Reading an Interface: A Three-Helix Minibinder on an Acyl Carrier Protein

The target is an acyl carrier protein from Streptomyces; the sequence shown may be one domain of it. Proteins of this family ferry growing acyl chains between enzymes.

Target sequence: MTQWTPHSSRTTVEWLSDLPRSDRAEALENIVETEFKESLLMADEDVLPHDQSFFDLGLTSLSITKLKQRLEDILHVELDANLLFNQPTVQAVLEHIMHDRLPDLFGAPEPVPAQQPASSAAPADPLLQDVLKDLYES

The starting design is a minibinder of 81 residues, folded as three helices.

Starting design: DFPRLYFFAQQIIEAKAELEANDPSAKELKLIKEATTFDLNMLVKYYNAMPEPSEEVRKLAKKATKDAFDIFDIIEKRLNN

Predicted structure:
Amino acid sequence: MTQWTPHSSRTTVEWLSDLPRSDRAEALENIVETEFKESLLMADEDVLPHDQSFFDLGLTSLSITKLKQRLEDILHVELDANLLFNQPTVQAVLEHIMHDRLPDLFGAPEPVPAQQPASSAAPADPLLQDVLKDLYES
Amino acid sequence: DFPRLYFFAQQIIEAKAELEANDPSAKELKLIKEATTFDLNMLVKYYNAMPEPSEEVRKLAKKATKDAFDIFDIIEKRLNN
């Protein structure tokens, strides 16, 4: 009986920590895929592309925010909404969980000496004000 | 890019209609606010990428932007109730 259930006395993170470290990535992948497939009305045996945009797969913005909340509830972490905005793929979600939110379970990778700077294109109130100004003053 | 602008604008317009027709829970209101914020950011991104938007595009963007702010106002009032 290796399948996680919502009525277990263990949290999902505790269950993952009980697995051998080499099995944890696959277990997380199965958890995340199950939630995505439910939102996409896919069968368990269907192949879910991990590198294709959620929106190209058919998720609406509301469906993805609901899915984000479900994953946060299951894993007891906060997922970065800006990541979903910029990299809306299953692979990016998995990497975010493993490396940024649960590094103790998955082993944070050794720091890369020459990291590429992240693009900072996060939306801000001044950008929104620019759109409003253009729309109303034109 | 034009179809994508329409997609996110339509998400906002439909969300306002649903919010006015229903009485979502406080948890659901938070999710709607987050989705509308995302849609507005995408709308702004695609609108700003258009060098000379047509009058039809301008009208759609104006409506969706107004509806997004109406959504935010409605949610704030219901959450403070």

Both the structures and the binding changes discussed here are computed by models, not measured, so whether any of these designs really binds is unknown.

In the predicted complex, helix 2 of the binder supplies most of the contacts. Its A35 and F38 sit over the target's S61, with A35 also against L62 and T65, and F38 against F55 and F85. Further along, L40 and V44 meet a greasy stretch of the target that includes L127, L128 and V131. Helix 3 adds A61, K62 and F69 around the target's L128, L132 and L135. Charged and polar pairs frame this core: binder R4 with target D56, binder E34 with target K68, binder R58 with target D134, and a hydrogen bond from binder D39 to target S61.

Each mutant below is compared with the parent, the best design so far. Try to guess each outcome from the replacement before reading on.

1. The first mutant carries K to L at position 33, in helix 2. It scores level with the parent, which stays in place. K33 has no steady contact with the target, and neither does L33. The likely reason is simply that this side chain lies outside the interface, so its chemistry hardly matters to the target.

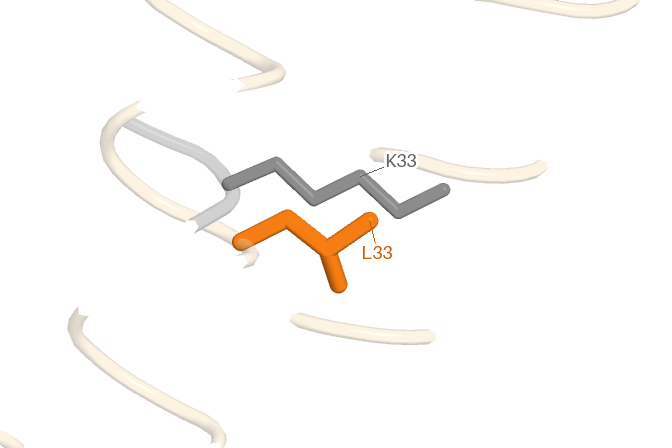
K33L, with the old side chain in gray and the new one in orange; no target residue, which would be blue, is close enough to be drawn. These views use one predicted model apiece and draw its polar contacts as dashes; the text follows the consensus of the predictions, so the two can differ.

2. Next comes K to E at position 62, in helix 3. The calculation finds this replacement neutral, and the parent is kept. K62 rests against the target's L135; E62 has no steady contact, and V44 of the binder also loses its touch on target L127. The charge reversal is tolerated, which suggests that these contacts contribute little to the predicted binding.

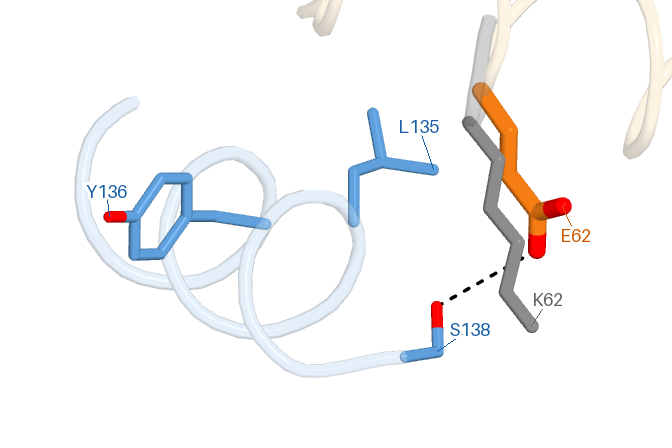
K62E beside the target's L135, Y136 and S138.

3. This mutant combines A to P at position 35 and L to P at position 40, both in helix 2, with T to S at position 65 in helix 3. It is inferior by the score, and the parent stands. In the parent, A35 touches the target's S61, L62 and T65, L40 touches L128, and T65 only grazes L132 and L135. The model finds no reliable placement for the mutant, so its new contacts cannot be read. Proline disrupts helices, and two of them in helix 2 are a plausible cause, though the three edits are not separated.

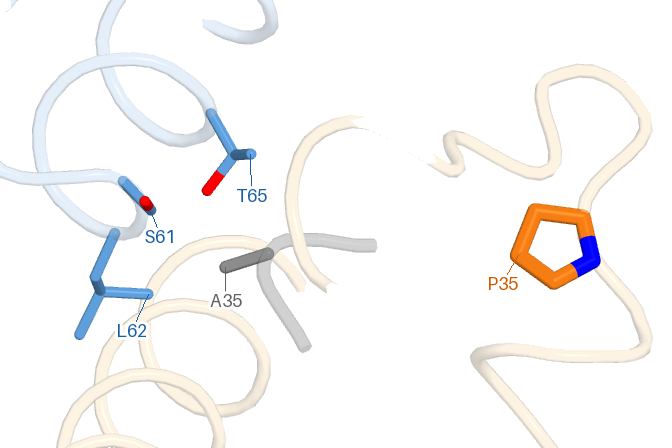
A35P near the target's S61, L62 and T65, with the variant laid onto the earlier design's pose.

4. Here V becomes L at position 44 and N becomes L at position 48, both in helix 2, while A becomes D at position 61 in helix 3. The set is predicted to be tolerated, no better and no worse, so the parent does not change. V44 loses its contacts with target L127 and V131, N48 its light touch on the same pair, and A61 its contact with L135. The binder shifts in its predicted pose, and F69 lets go of target L132. The contacts alone would suggest a loss, and they do not explain why the score holds.

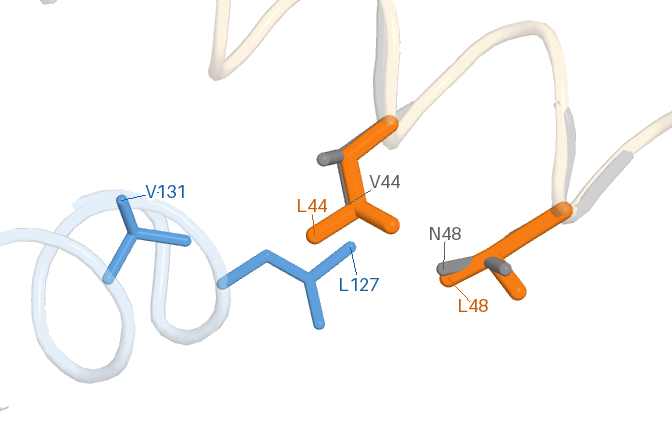
V44L and N48L near the target's L127 and V131, with the old binder laid onto the new pose.

5. A single replacement follows, L to K at position 31 in helix 2. It is disfavored by the calculation, and the parent is retained. L31 lies against the target's Q69, while K31 has no dependable predicted placement. One inference is that a charged side chain is a poor substitute for a greasy one here, especially with the target's own positively charged K66 close by.

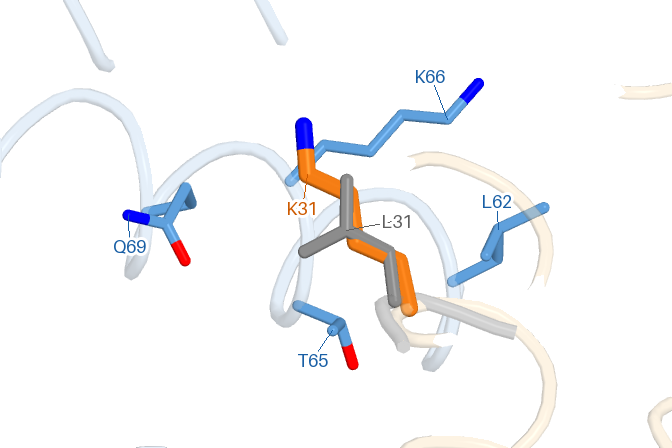
L31K near the target's L62, T65, K66 and Q69.

6. V to T at position 44, in helix 2, is tried alone. The mutant matches the parent by the score and is not carried forward. V44 sits against the target's L127 and V131; T44 merely grazes D125 and L127. The pose shifts, and other binder residues take up contacts: L43 and A61 with target L127, and K62 with target D130. F69 loses target L132. These new contacts may offset the weaker one at position 44.

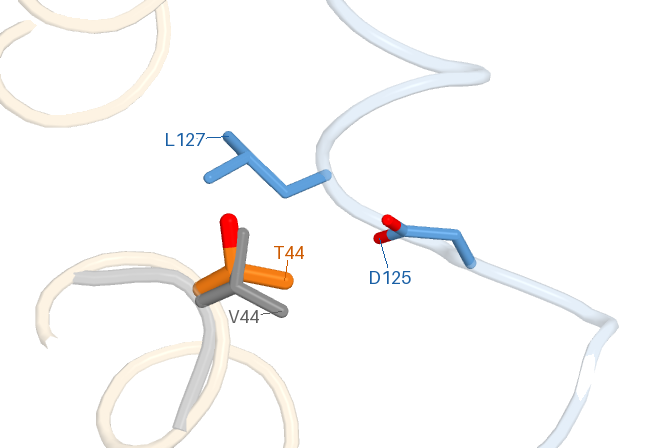
V44T near the target's D125 and L127, with the old binder laid onto the new pose.

7. Three replacements arrive together: A to Q at position 35 and F to L at position 38, in helix 2, and R to L at position 58, in helix 3. The mutant is superior by the score and becomes the new parent. Q35 keeps target S61 and L62 but drops T65. L38 trades F38's contacts with F55 and S61 for A81 and N82, and keeps F85. L58 gives up the salt bridge to target D134 and only brushes L135. Elsewhere, L40 and V44 reach target L132 and N48 reaches L128, while L31 loses Q69 and V44 loses L127. Leucine is smaller than phenylalanine and may let helix 2 settle differently, but the trial cannot say which edit brings the gain.

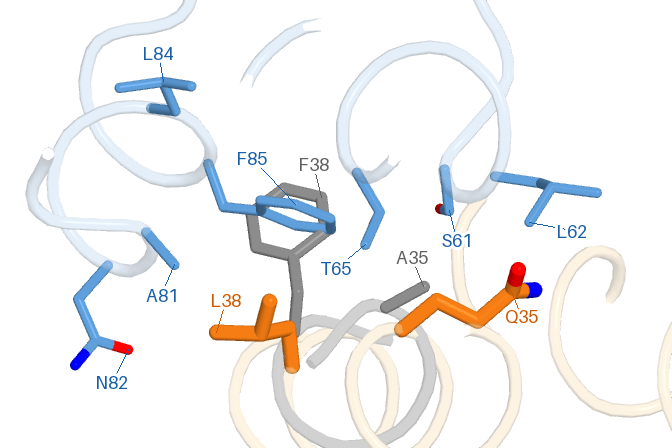
F38L and A35Q near the target's S61, L62, T65, A81, N82, L84 and F85.

8. On this new parent, Q becomes H at position 11 in helix 1, and in helix 2 L becomes M at position 38 and Y becomes F at position 47. The combination is predicted to be severely damaging, and the parent holds. Q11 hydrogen-bonds to the backbone of target S61, L38 sits against A81, N82 and F85, and Y47 lies on V131 and L135. The mutant has no trustworthy pose. Each edit alters a residue in contact with the target, so the blame cannot be assigned.

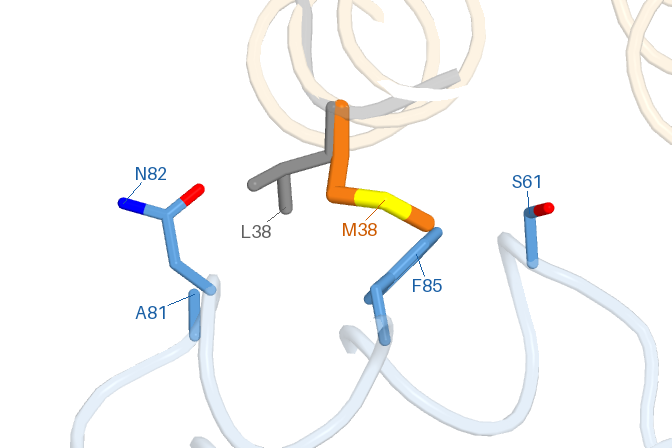
L38M near the target's S61, A81, N82 and F85, with the variant laid onto the earlier design's pose.

9. This mutant has L to Q at position 38 in helix 2, plus L to R at position 58 and D to P at position 73, both in helix 3. It scores far below the parent, which remains. L38 holds the contacts with target A81, N82 and F85; L58 barely meets L135; D73 has no steady contact. The predicted placement is too uncertain to interpret. A polar side chain at 38 and a proline within helix 3 are both suspects, and nothing here separates them.

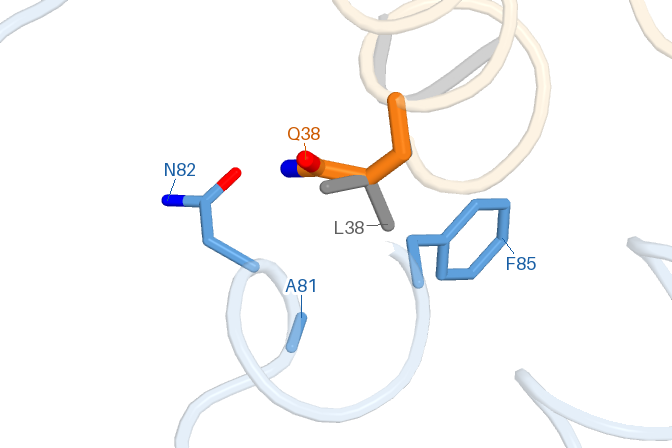
L38Q near the target's A81, N82 and F85, with the variant laid onto the earlier design's pose.

10. Three helix 2 positions change: E to L at 34, D to L at 39 and V to Y at 44. The calculation strongly disfavors the mutant, so the parent is unchanged. E34 forms a salt bridge with target K68 and touches T65, D39 hydrogen-bonds to target S61, and V44 nestles against L128, V131 and L132. No confident new arrangement replaces them. Leucine can form neither the salt bridge nor the hydrogen bond, which may account for part of the loss; the bulkier Y44 may account for some too.

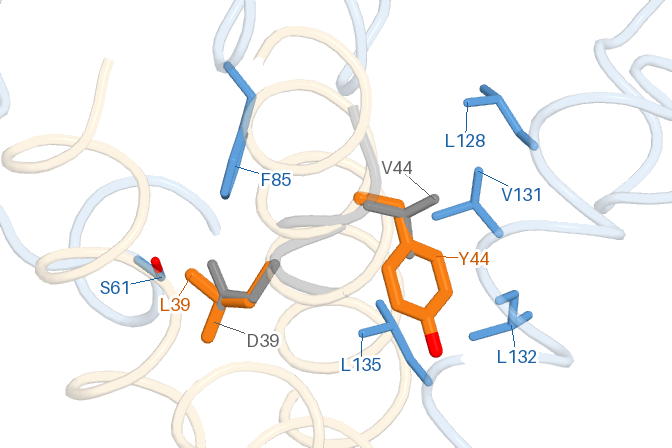
V44Y and D39L near the target's S61, F85, L128, V131, L132 and L135, with the variant laid onto the earlier design's pose.

11. Now N becomes D at position 22 in a loop, D becomes N at position 39 in helix 2, and I becomes L at position 71 in helix 3. A large predicted loss follows, and the parent stays. N22 and I71 have no steady target contact, whereas D39 hydrogen-bonds to target S61. The mutant's pose is unreliable. Asparagine is close to aspartate in size but lacks its charge, so that charge may matter; still, the other two edits are not ruled out.

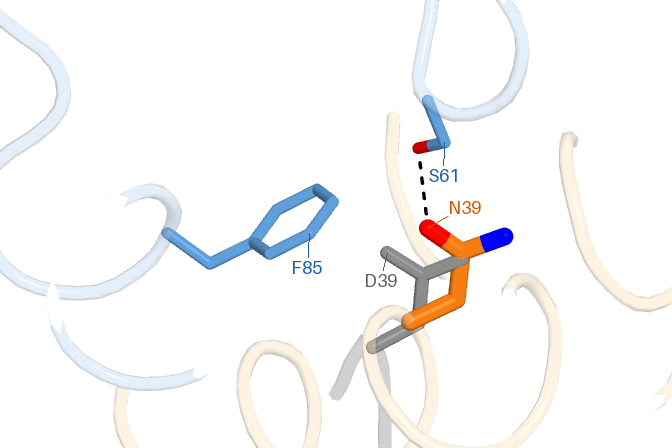
D39N near the target's S61 and F85.

12. The next mutant joins R to K at position 4 and Q to L at position 11, in helix 1, with L to I at position 38 in helix 2. It is far inferior by the score and is set aside. R4 forms a salt bridge with target D56, Q11 hydrogen-bonds to the backbone of S61, and L38 meets A81, N82 and F85. The model offers no firm placement for the replacements. Lysine keeps the positive charge, so charge loss at position 4 is not the explanation; leucine at 11 cannot make the hydrogen bond, which is one likely contributor.

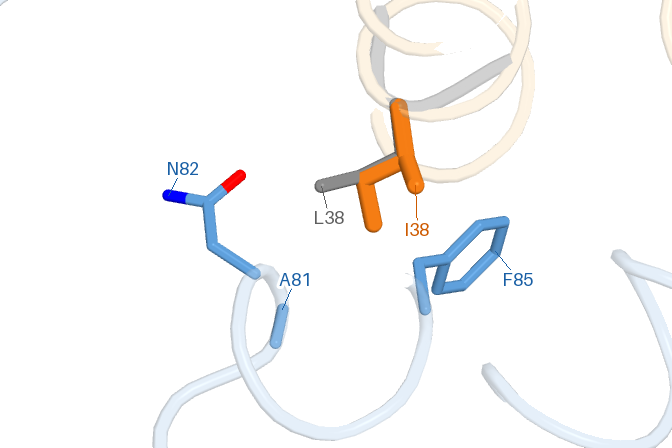
L38I near the target's A81, N82 and F85, with the variant laid onto the earlier design's pose.

13. K to E at position 45, in helix 2, stands alone. It brings a predicted loss, and the parent is kept. K45 hydrogen-bonds to target N86; E45 instead lies against target L128. A plausible reading is that a negatively charged side chain gains little from a greasy neighbor while the polar contact is given up.

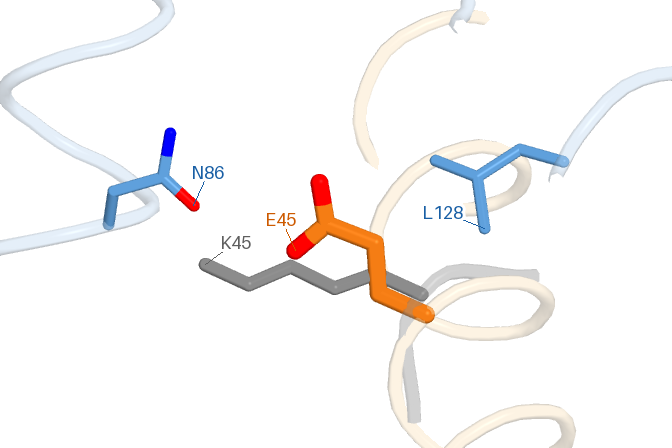
K45E near the target's N86 and L128.

14. L to Q at position 38, in helix 2, is now the only change. The mutant is predicted to be heavily damaging, and the parent persists. L38 sits among target A81, N82 and F85, and no confident pose emerges for Q38. With no other edit present, the loss belongs to this position: a polar side chain probably suits the surface of F85 and A81 poorly.

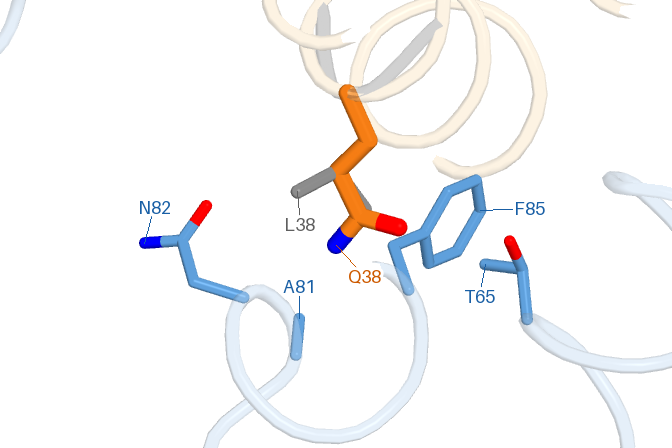
L38Q near the target's T65, A81, N82 and F85, with the variant laid onto the earlier design's pose.

15. Q to F at position 11 in helix 1 is combined with L to I at 38 and M to Q at 42, both in helix 2. The result scores far below the parent, which carries on. Q11 bonds to the backbone of target S61, L38 covers A81, N82 and F85, and M42 touches F85 and N86. The mutant's interface cannot be read with confidence. Phenylalanine cannot replace the hydrogen bond at 11, but the three effects remain tangled.

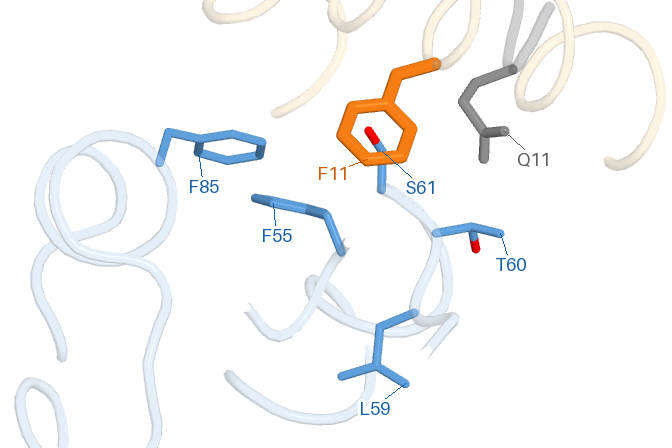
Q11F near the target's F55, L59, T60, S61 and F85.

16. A small change comes next, N to D at position 48 in helix 2. It is strongly disfavored by the calculation, so the parent remains. N48 rests against target L128 and V131, and D48 has no dependable pose. The two side chains are nearly the same size, so the likely problem is a negative charge placed against two greasy residues.

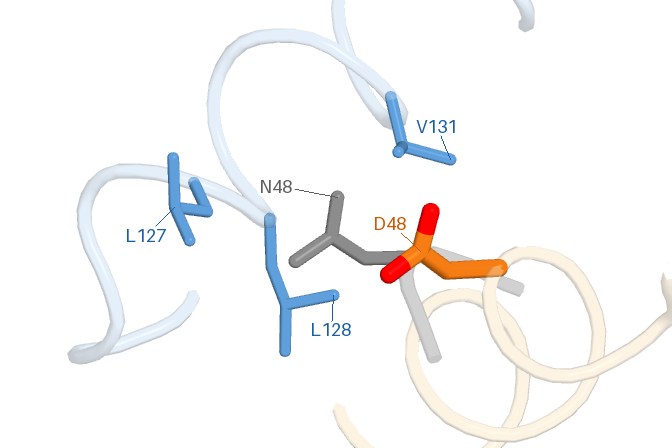
N48D near the target's L127, L128 and V131.

17. Q to A at position 35, in helix 2, restores the residue of the starting design while L38 and L58 stay. The mutant scores far above the parent and takes its place. A35 keeps the contacts with target S61 and L62. Around it, Q11 adds a hydrogen bond to S61, E28 forms a salt bridge with target K66, and I32 meets L62. The smaller side chain may allow a closer fit. As a single edit, it also shows that Q35 is a handicap in this background.

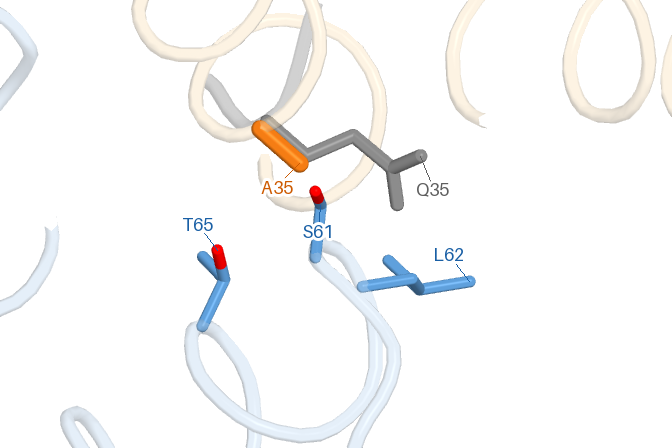
Q35A near the target's S61, L62 and T65.

18. On the new parent, R becomes H at position 4 and Q becomes S at position 11, in helix 1, and M becomes H at position 42 in helix 2. The set is predicted to be very damaging, and the parent is retained. H4 loses the salt bridge to target D56. S11 keeps one hydrogen bond to S61 but loses the one to its backbone and the contact with T60. H42 stays on F85 and gains a hydrogen bond to N86. K27 gains target Q69, but E28 loses K66, A35 loses S61 and K45 loses N86. Serine's shorter reach may explain the loss at 11, though the edits are not isolated.

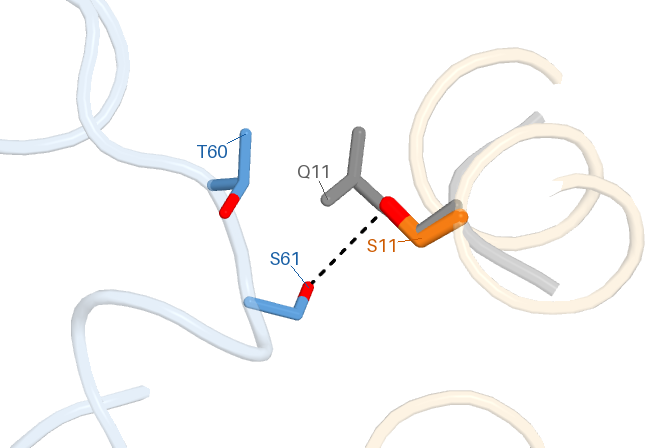
Q11S near the target's T60 and S61.

19. I to Y at position 32, in helix 2, is tested alone. It ranks on a par with the parent and is not adopted. Both I32 and Y32 lie against target L62, while the salt bridge from E28 to target K66 disappears. Tyrosine's aromatic ring can also cover a greasy neighbor, which may be why the swap is tolerated.

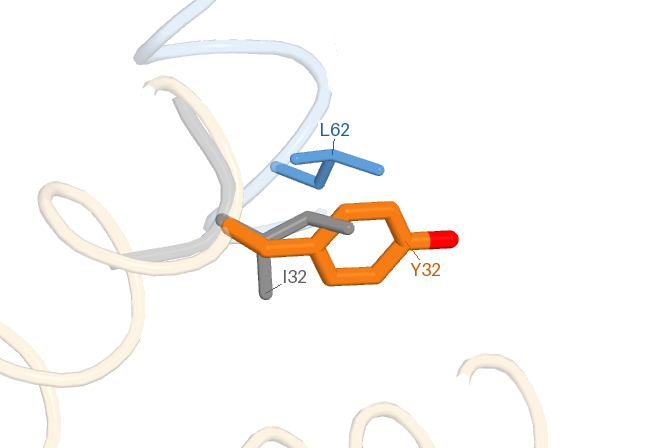
I32Y near the target's L62.

The best design is therefore the mutant from paragraph 17. It differs from the starting design only by L38 and L58, and it scores far above it.

Final design: DFPRLYFFAQQIIEAKAELEANDPSAKELKLIKEATTLDLNMLVKYYNAMPEPSEEVLKLAKKATKDAFDIFDIIEKRLNN

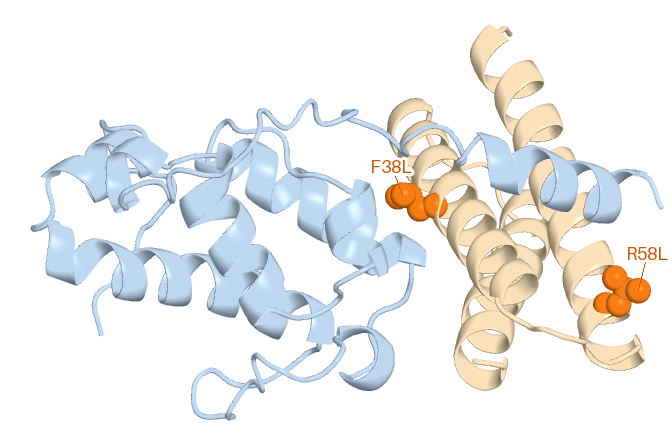
The whole final complex, with the target in pale blue, the binder in pale orange and the side chains that differ from the start as orange spheres.

What does this target want from a binder? The predictions favor a central helix with a greasy face and precise polar contacts around it. Position 38 is the clearest case: leucine is favored over the target's A81, N82 and F85, and glutamine alone is very damaging. Methionine and isoleucine also fail there, but only in company with other edits. Position 35 favors a small side chain, since alanine far outscores glutamine when nothing else changes.

Farther along helix 2, N48 is strongly preferred to aspartate against target L128 and V131, and K45 is preferred to glutamate near N86. L31 is preferred to lysine. Position 44 accepts valine or threonine in the starting design; tyrosine appears only in a failed combination.

Several polar partners look valuable but are less certain, because their replacements always come with others: R4 facing target D56, Q11 and D39 at S61, and E34 facing K68. The predictions favor keeping them. Position 32 takes isoleucine or tyrosine, and positions 33 and 62 appear permissive in the starting design.

What to avoid, then, is a polar side chain at 38, a negative charge at 45 or 48, and a positive one at 31. Prolines within the helices also look risky, though they are never tested alone.